Scientist: The site on this NlpC/P60 domain-containing protein from Maritalea mixes exposed backbone, hydrophobic side chains and charged groups. How can an 86-residue minibinder satisfy them together?

The target is: MTTSESVIACAKSWLGTPYLHQAAAKDIGCDCLGLILGVGRELGVALPRTVPAYSANWRDPHSGGELERMADRYLIRQAPGKAHPGDILLFRMRRDLPAKHCAILIAPTQMIHAQEGVGTIQLTFDTPWQRRLVARYNFPN

The starting binder is: MTKLEKIRREVRRILEEKGIPEQAILILERALRRAKGYDPSLEVGEEGLLLSFDDGKVIDTITFNFEDYPAENFSEEYYKALKEDQ

Predicted structure:
């Protein structure tokens, strides 16, 4: 069951989960991809069992394109256009680097993500983030 | 000893044997303290550990890759922030 409403409600239930690299465990720890996997699992989406390895440092060019390849493999990529609540958002932190961050849009200008050193929080999807947007996805039904 | 504490001790033993820095072990142990009330399990592989937590509806996971955290993969700022939680 993967309606926008169910995605938003589930994402909100992850607020406060601490940041932990390669984790997708509600209340225990998650990273940015782990949040997506955890939400998808709760909604019954067929997703990988584990969070794949990747560099936690968003400035490290060490691993390229892994996040986008995973998203393309397991999620439904949306045509270019306006982001809508329930969308999974994929970001590059710099133009010359592969996408290394993701979030879930929960309202026109609000999203949830897991941030290293902070945890799983709600924040504004403002112009700096909009400029970093690489792609939008939805969970499959 | 609880099932979770048995797993914590085994995780520490394995990570120490693999030469994992104390800071990385402490990060994982701090996360495990939040797992009370779940049914935990541990799978040990050649490249890492898979910890699973069953809450009765879904099975959540933590992966620890023996190769993913070497000094090249961890920021010094992250370690400093972790020490503040001690």
């Amino acid at each position: 069951m993967t309606t926008s409403e169910s995605v938003i409600a589930c994402a909100k239930s992850w607020l406060g989960t601490p940041y932990l690299h390669q984790a997708a465990a509600k209340d225990i720890g998650c990273d940015c991809l782990g949040l997506i996997l955890g939400v998808g699992r709760e909604l019954g989406v067929a997703l990988p069992r584990t969070v794949p390895a990747y560099s936690a440092n968003w400035r490290d060019p060490h691993s390229g394109g892994e996040l986008e390849r995973m998203a393309d493999r397991y999620l439904i990529r949306q045509a270019p256009g306006k982001a809508h609540p329930g969308d999974i958002l994929l970001f590059r932190m710099r133009r010359d680097l592969p996408a290394k961050h993701c979030a879930i849009l929960i309202a026109p200008t609000q999203m949830i993500h897991a941030q290293e050193g902070v945890g799983t929080i709600q924040l504004t999807f403002d112009t700096p983030w909009q400029r970093r947007l690489v792609a939008r996805y939805n969970f499959p039904n | 000893m609880t099932k979770l504490e048995k797993i914590r001790r085994e995780v520490r033993r394995i990570l120490e044997e693999k030469g994992i820095p104390e800071q990385a072990i402490l990060i994982l142990e701090r996360a495990l303290r939040r797992a009370k009330g779940y049914d935990p399990s541990l799978e040990v592989g050649e490249e890492g550990l898979l910890l699973s937590f069953d809450d009765g509806k879904v099975i959540d996971t933590i992966t620890f890759n023996f190769e993913d955290y070497p000094a090249e993969n961890f920021s010094e700022e992250y370690y400093k922030a972790l020490k503040e939680d001690q």

Colleague: Polar groups need partners to replace the water they lose, and nonpolar ones need a close fit. Initially, the binder's third strand pairs with the backbone of target Gln22 and Ala24, while binder Arg34, Ala35, Tyr38 and Phe53 surround target Ile28. All structures and binding effects here are computed from modelled interfaces, not measured.

Scientist: Do p.Ala35Phe, p.Val58Asn and p.Glu72Tyr together undermine what the starting design does well?

Colleague: Yes, predicted binding is far worse. Ala35, in the second helix, sat against target Ile28, and loop residue Val58 against target Glu42; Glu72 had no stable contact. The variant cannot be placed reliably. Phenylalanine may crowd Ile28, but no mutation is isolated, and none is kept.

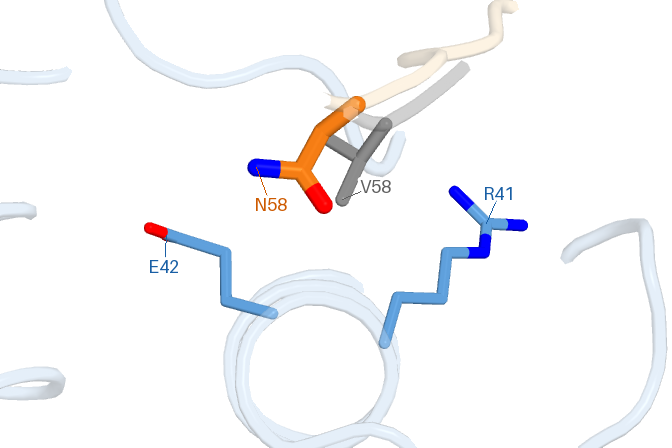
The p.Val58Asn variant is overlaid on the earlier pose by target Arg41 and Glu42, with the old side chain gray, the new orange and target residues blue. In every panel, a dashed line is a polar contact in that particular model; the discussion ignores those that don't recur across predictions.

Scientist: Is the variant with p.Thr63Asn, p.Tyr78Lys and p.Leu82Ile worth pursuing for binding?

Colleague: Yes, it is predicted to bind better and becomes the working design. Asn63 keeps threonine's backbone pairing and packing with target Gln22. Positions 78 and 82, in the third helix, lack steady contacts before and after, and binder Thr61 loses a hydrogen bond to target Arg49's backbone. The contacts don't explain the gain, and the mutations share the credit.

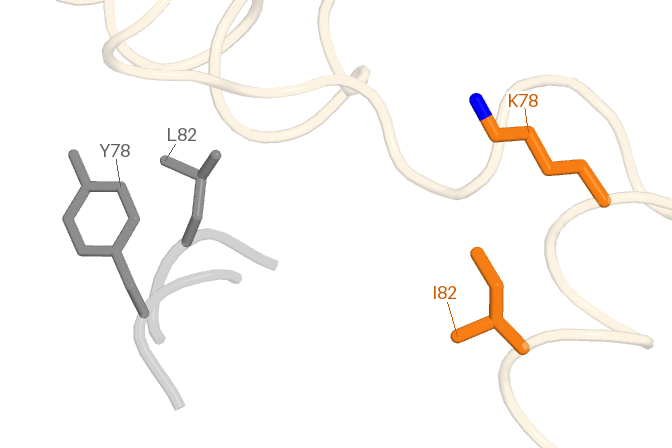
For p.Tyr78Lys and p.Leu82Ile, the old binder is overlaid on the new pose, with no target residue near enough to draw.

Scientist: Should p.Arg34Leu go into the affinity-maturation round?

Colleague: No, it seems to weaken binding in the model. Arginine lies against target Pro18 and Ile28 and hydrogen-bonds to the Ile28 backbone. Leucine, shorter and without a side-chain donor, keeps only the Ile28 packing. That may be the cost in this pose, so Arg34 stays.

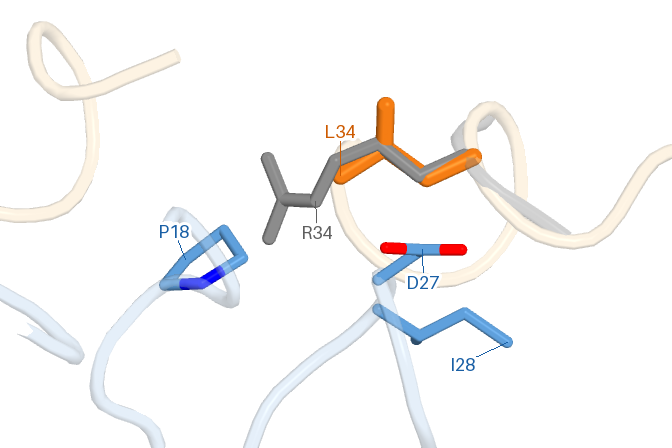
The p.Arg34Leu mutation is shown with target Pro18, Asp27 and Ile28.

Scientist: How would you rate p.Leu50Phe: helpful, harmful or neutral?

Colleague: Harmful, by prediction, so it is dropped. Both side chains reach from the second strand to target Thr50. Elsewhere, binder Val58 gains contact with target Glu42, and binder Tyr38 loses its hydrogen bond to target Lys26's backbone. The ring may disturb the fit here, but the local contacts don't show how.

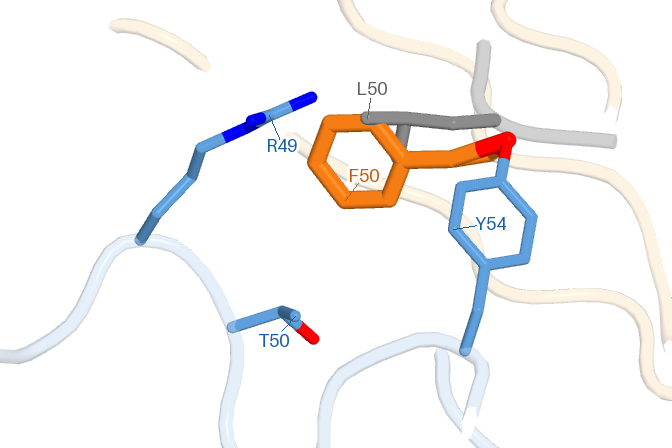
The p.Leu50Phe mutation appears beside target Arg49, Thr50 and Tyr54.

Scientist: Does the p.Asp60Gly variant retain less affinity than the working design?

Colleague: No, it is predicted to hold more. Aspartate, in the third strand, lay against target Ala24 and Ala25 and hydrogen-bonded to the Lys26 backbone. Glycine only grazes those alanines and target Arg41. Meanwhile, binder Val58 meets target Glu42, and binder Asp85 forms a salt bridge with target Arg131. Perhaps removing a carboxylate that is costly to bury lets the binder settle. This becomes the working design.

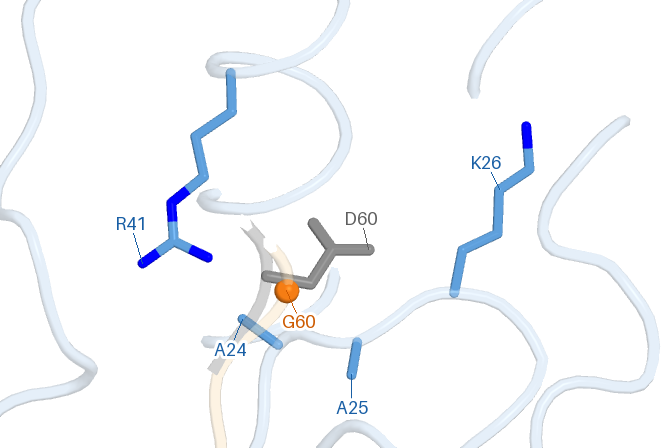
The p.Asp60Gly mutation is shown with target Ala24, Ala25, Lys26 and Arg41.

Scientist: Does combining p.Leu50Phe, p.Val58Ile and p.Asn65Arg undermine the working design?

Colleague: No, predicted binding keeps pace. Phe50 adds contact with target Arg49, and Ile58 still meets target Glu42. Where Asn65 skimmed target Gln22, arginine hydrogen-bonds to it and to the Val51 backbone. But the pose shifts, breaking binder Ile59's bond to target Arg41 and binder Glu77's salt bridge with target Arg59. Gains may offset losses, and the set is not adopted.

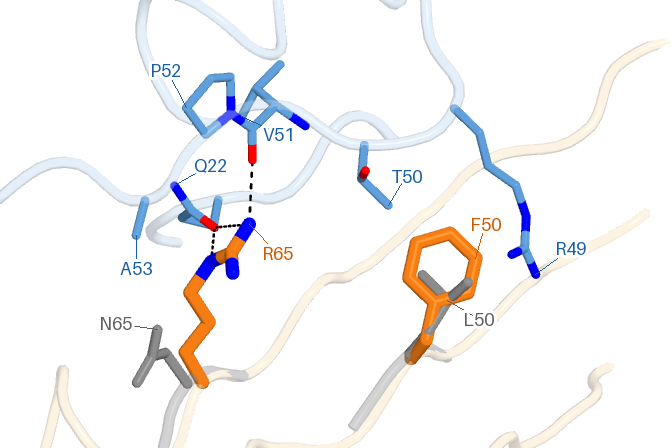
The p.Asn65Arg and p.Leu50Phe mutations appear with target Gln22, Arg49, Thr50 and Val51.

Scientist: Is a variant carrying p.Tyr38Trp, p.Ile59Val and p.Ser75Asn worth pursuing?

Colleague: Not for binding, which is predicted to be about the same. Trp38 preserves the loop's contact with target Ile28, and Val59 keeps the bond to target Arg41, which uses the binder's backbone. Asn75 loses serine's contact with target Glu116. In the shifted pose, binder Lys78 leaves target Trp58 and Met93 and approaches the like-charged Arg59, without an evident net penalty.

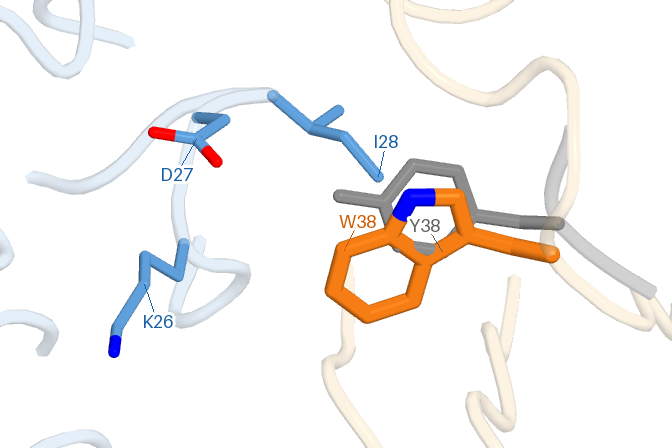
The p.Tyr38Trp mutation is shown with target Lys26, Asp27 and Ile28.

Scientist: Should p.Arg34Gly, p.Tyr38Leu and p.Gly60Ser go into affinity maturation together?

Colleague: They are optional, as modelled binding seems unaffected, and they stay out. Gly34 and Leu38 only brush target Ile28, and binder Ala35 and Phe53 leave it as the pose moves. Ser60 rests against target Ala25. The contacts don't explain this tolerance, but it suggests Arg34's value depends on its surroundings.

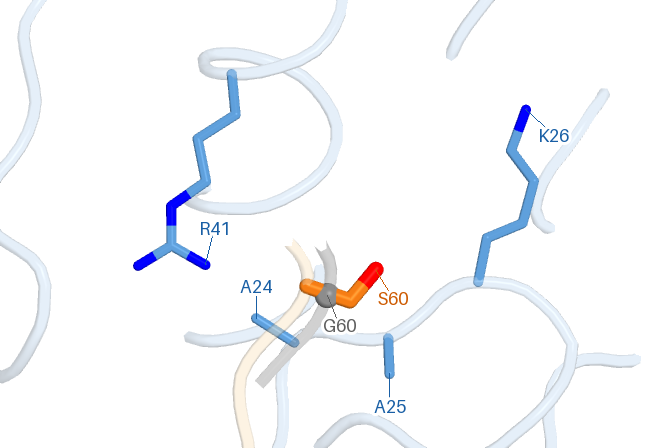
The p.Gly60Ser mutation appears beside target Ala24, Ala25, Lys26 and Arg41.

Scientist: How does p.Val58Ile rate alone?

Colleague: Neutral, in the predictions. Isoleucine keeps valine's contact with target Glu42 and also reaches Arg41. An extra carbon against charged residues probably buries little useful surface, so valine remains.

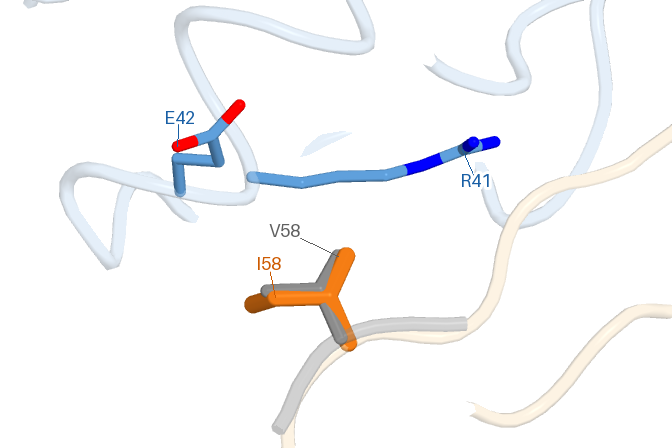
The p.Val58Ile mutation is shown with target Arg41 and Glu42.

Scientist: Does the p.Ile27Val variant retain less affinity?

Colleague: No, its computed affinity is about the same. Either side chain, in the second helix, makes only glancing contact with target Leu20, so shortening it probably sacrifices little. The working design stands.

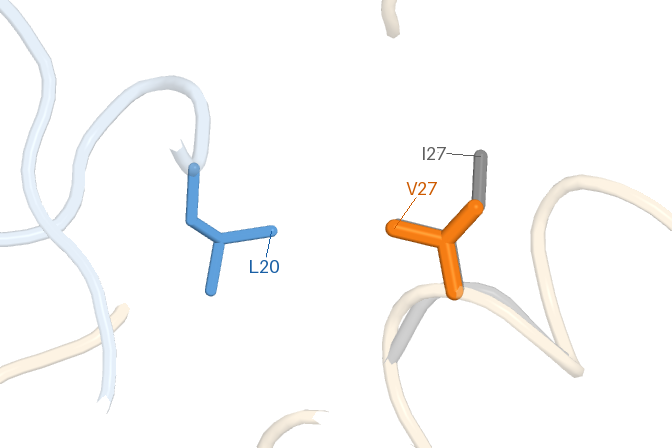
The p.Ile27Val mutation appears beside target Leu20.

Scientist: Does p.Ala81Val undermine what the working design does well?

Colleague: No, it keeps pace in the model. Alanine, in the third helix, grazes target Arg132, while valine finds no steady partner. Binder Lys78 and Tyr79 lose contact with target Met93, but binder Asn65 gains a hydrogen bond to target Gln22, possibly compensating. Ala81 stays.

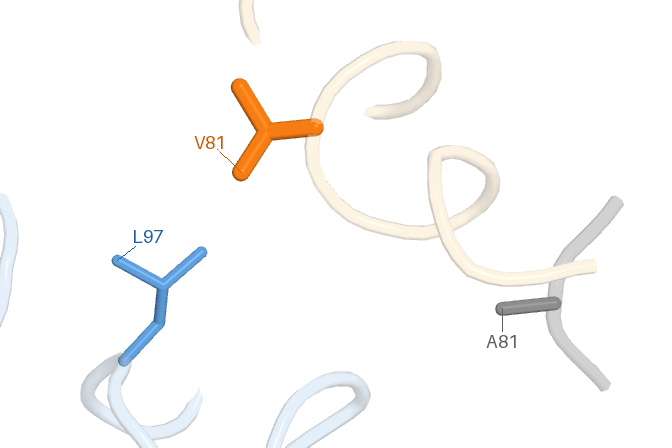
For p.Ala81Val, the old binder is overlaid on the new pose near target Leu97.

Scientist: Is the variant with p.Tyr38Lys, p.Ile59Glu and p.Ser75Asp worth pursuing?

Colleague: Not for binding, which is expected to be essentially unchanged. Lys38 still touches target Ile28, plausibly through its hydrocarbon stem. Glu59 trades the backbone bond to target Arg41 for a salt bridge with Arg49, and Asp75 loses contact with target Glu116. The pose shifts and the third helix sheds contacts, so the new charge pair may only balance losses.

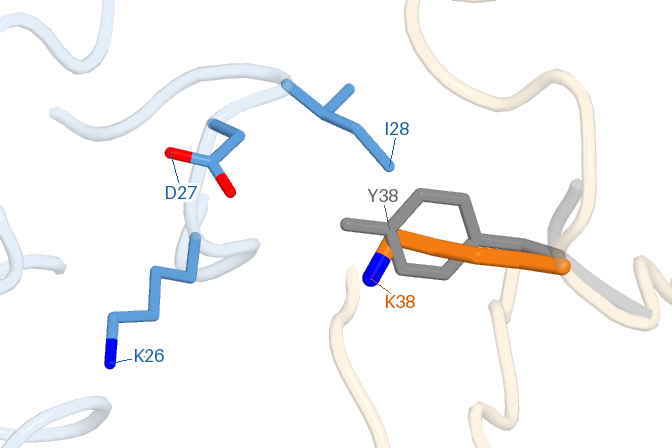
The p.Tyr38Lys mutation is shown with target Lys26, Asp27 and Ile28.

Scientist: Should p.Ser52Thr go into the maturation round?

Colleague: It is optional, since predicted binding seems unaffected. Serine, in the second strand, has no stable contact, and threonine merely skims target Arg49. The added methyl probably reaches too little to matter, so it is left out.

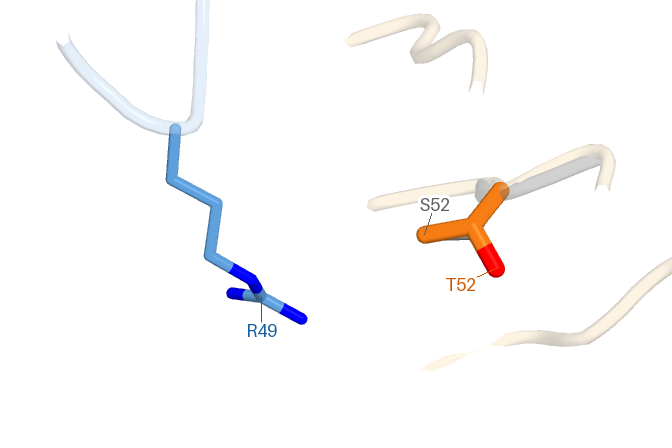
The p.Ser52Thr mutation appears beside target Arg49.

Scientist: Would you rate p.Glu77Thr as helpful, harmful or neutral?

Colleague: Neutral, as modelled. Short, uncharged threonine loses glutamate's salt bridge with target Arg59. The pose moves, the third helix loses packing against target Trp58 and Met93, and binder Asn65 bonds to target Gln22. That rearrangement obscures the bridge's own value. Glu77 remains.

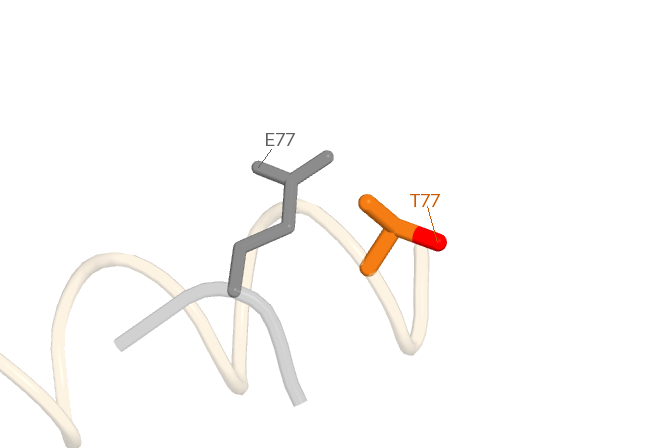
For p.Glu77Thr, the old binder is overlaid on the new pose, with no target residue within drawing range.

Scientist: Does the p.Glu77Gln variant retain less affinity?

Colleague: No, it is predicted to retain about as much, and it is not adopted. Glutamine has glutamate's length without its charge, and it too loses the bridge to target Arg59. Both replacements suggest this pair adds little, perhaps because water competes for both partners.

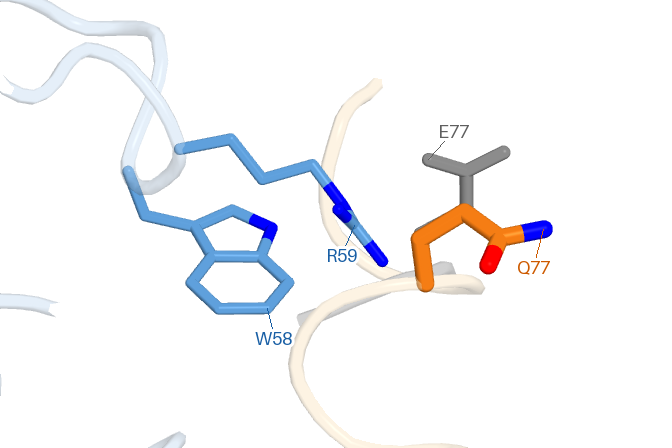
The p.Glu77Gln mutation is shown with target Trp58 and Arg59.

Scientist: Does p.Lys78Ser undermine the working design?

Colleague: No, computed binding keeps pace. Lysine lies along target Trp58 and Met93, hydrogen-bonds to His101 and pairs with Glu116. Serine keeps only the Met93 contact, but binder Tyr79 gains a hydrogen bond to target His101 and contact with His113, perhaps compensating. Lys78 stays.

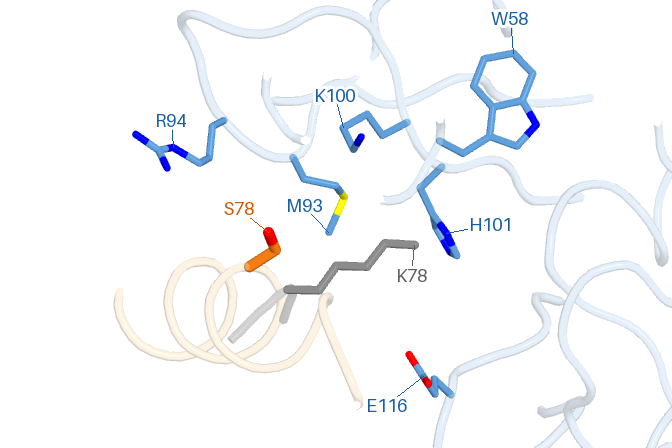
The p.Lys78Ser mutation appears with target Trp58, Met93, His101 and Glu116.

Scientist: Which design comes out best overall?

Colleague: The one carrying p.Asp60Gly, p.Thr63Asn, p.Tyr78Lys and p.Leu82Ile. It is predicted to bind better than the start, with a confidently modelled interface.

Its sequence is: MTKLEKIRREVRRILEEKGIPEQAILILERALRRAKGYDPSLEVGEEGLLLSFDDGKVIGTINFNFEDYPAENFSEEKYKAIKEDQ

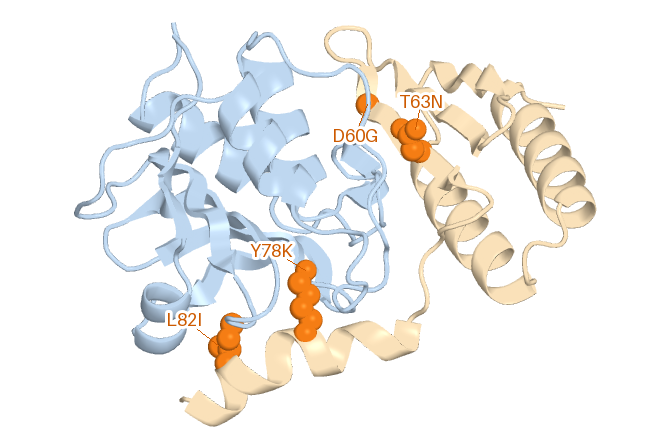
The final complex shows the target in pale blue, the binder in pale orange and side chains differing from the start as orange spheres.

Scientist: So what does this target want from a binder?

Colleague: The predictions favor a strand whose backbone pairs with target Ala24 and Gln22 through binder Thr61 and Asn63, with hydrophobic Ile62 against target Leu20 and Ala23. Binder position 60 does better with glycine than aspartate, and tolerates serine in combination. Around target Ile28, binder Arg34 supplies reach and a hydrogen bond, while position 38 accepts varied side chains.

In the third helix, binder Tyr79 and Ile82 offer aromatic and aliphatic surface to target Met93 and Trp129, and acidic Asp85 meets target Arg131 and Arg132, though their individual contributions are untested. The charges at binder positions 77 and 78 appear individually dispensable.

The models argue against leucine at binder position 34, phenylalanine at 50 on its own, and the combination of Phe35, Asn58 and Tyr72. They favor judging the whole fit, since an added contact often brings no predicted gain.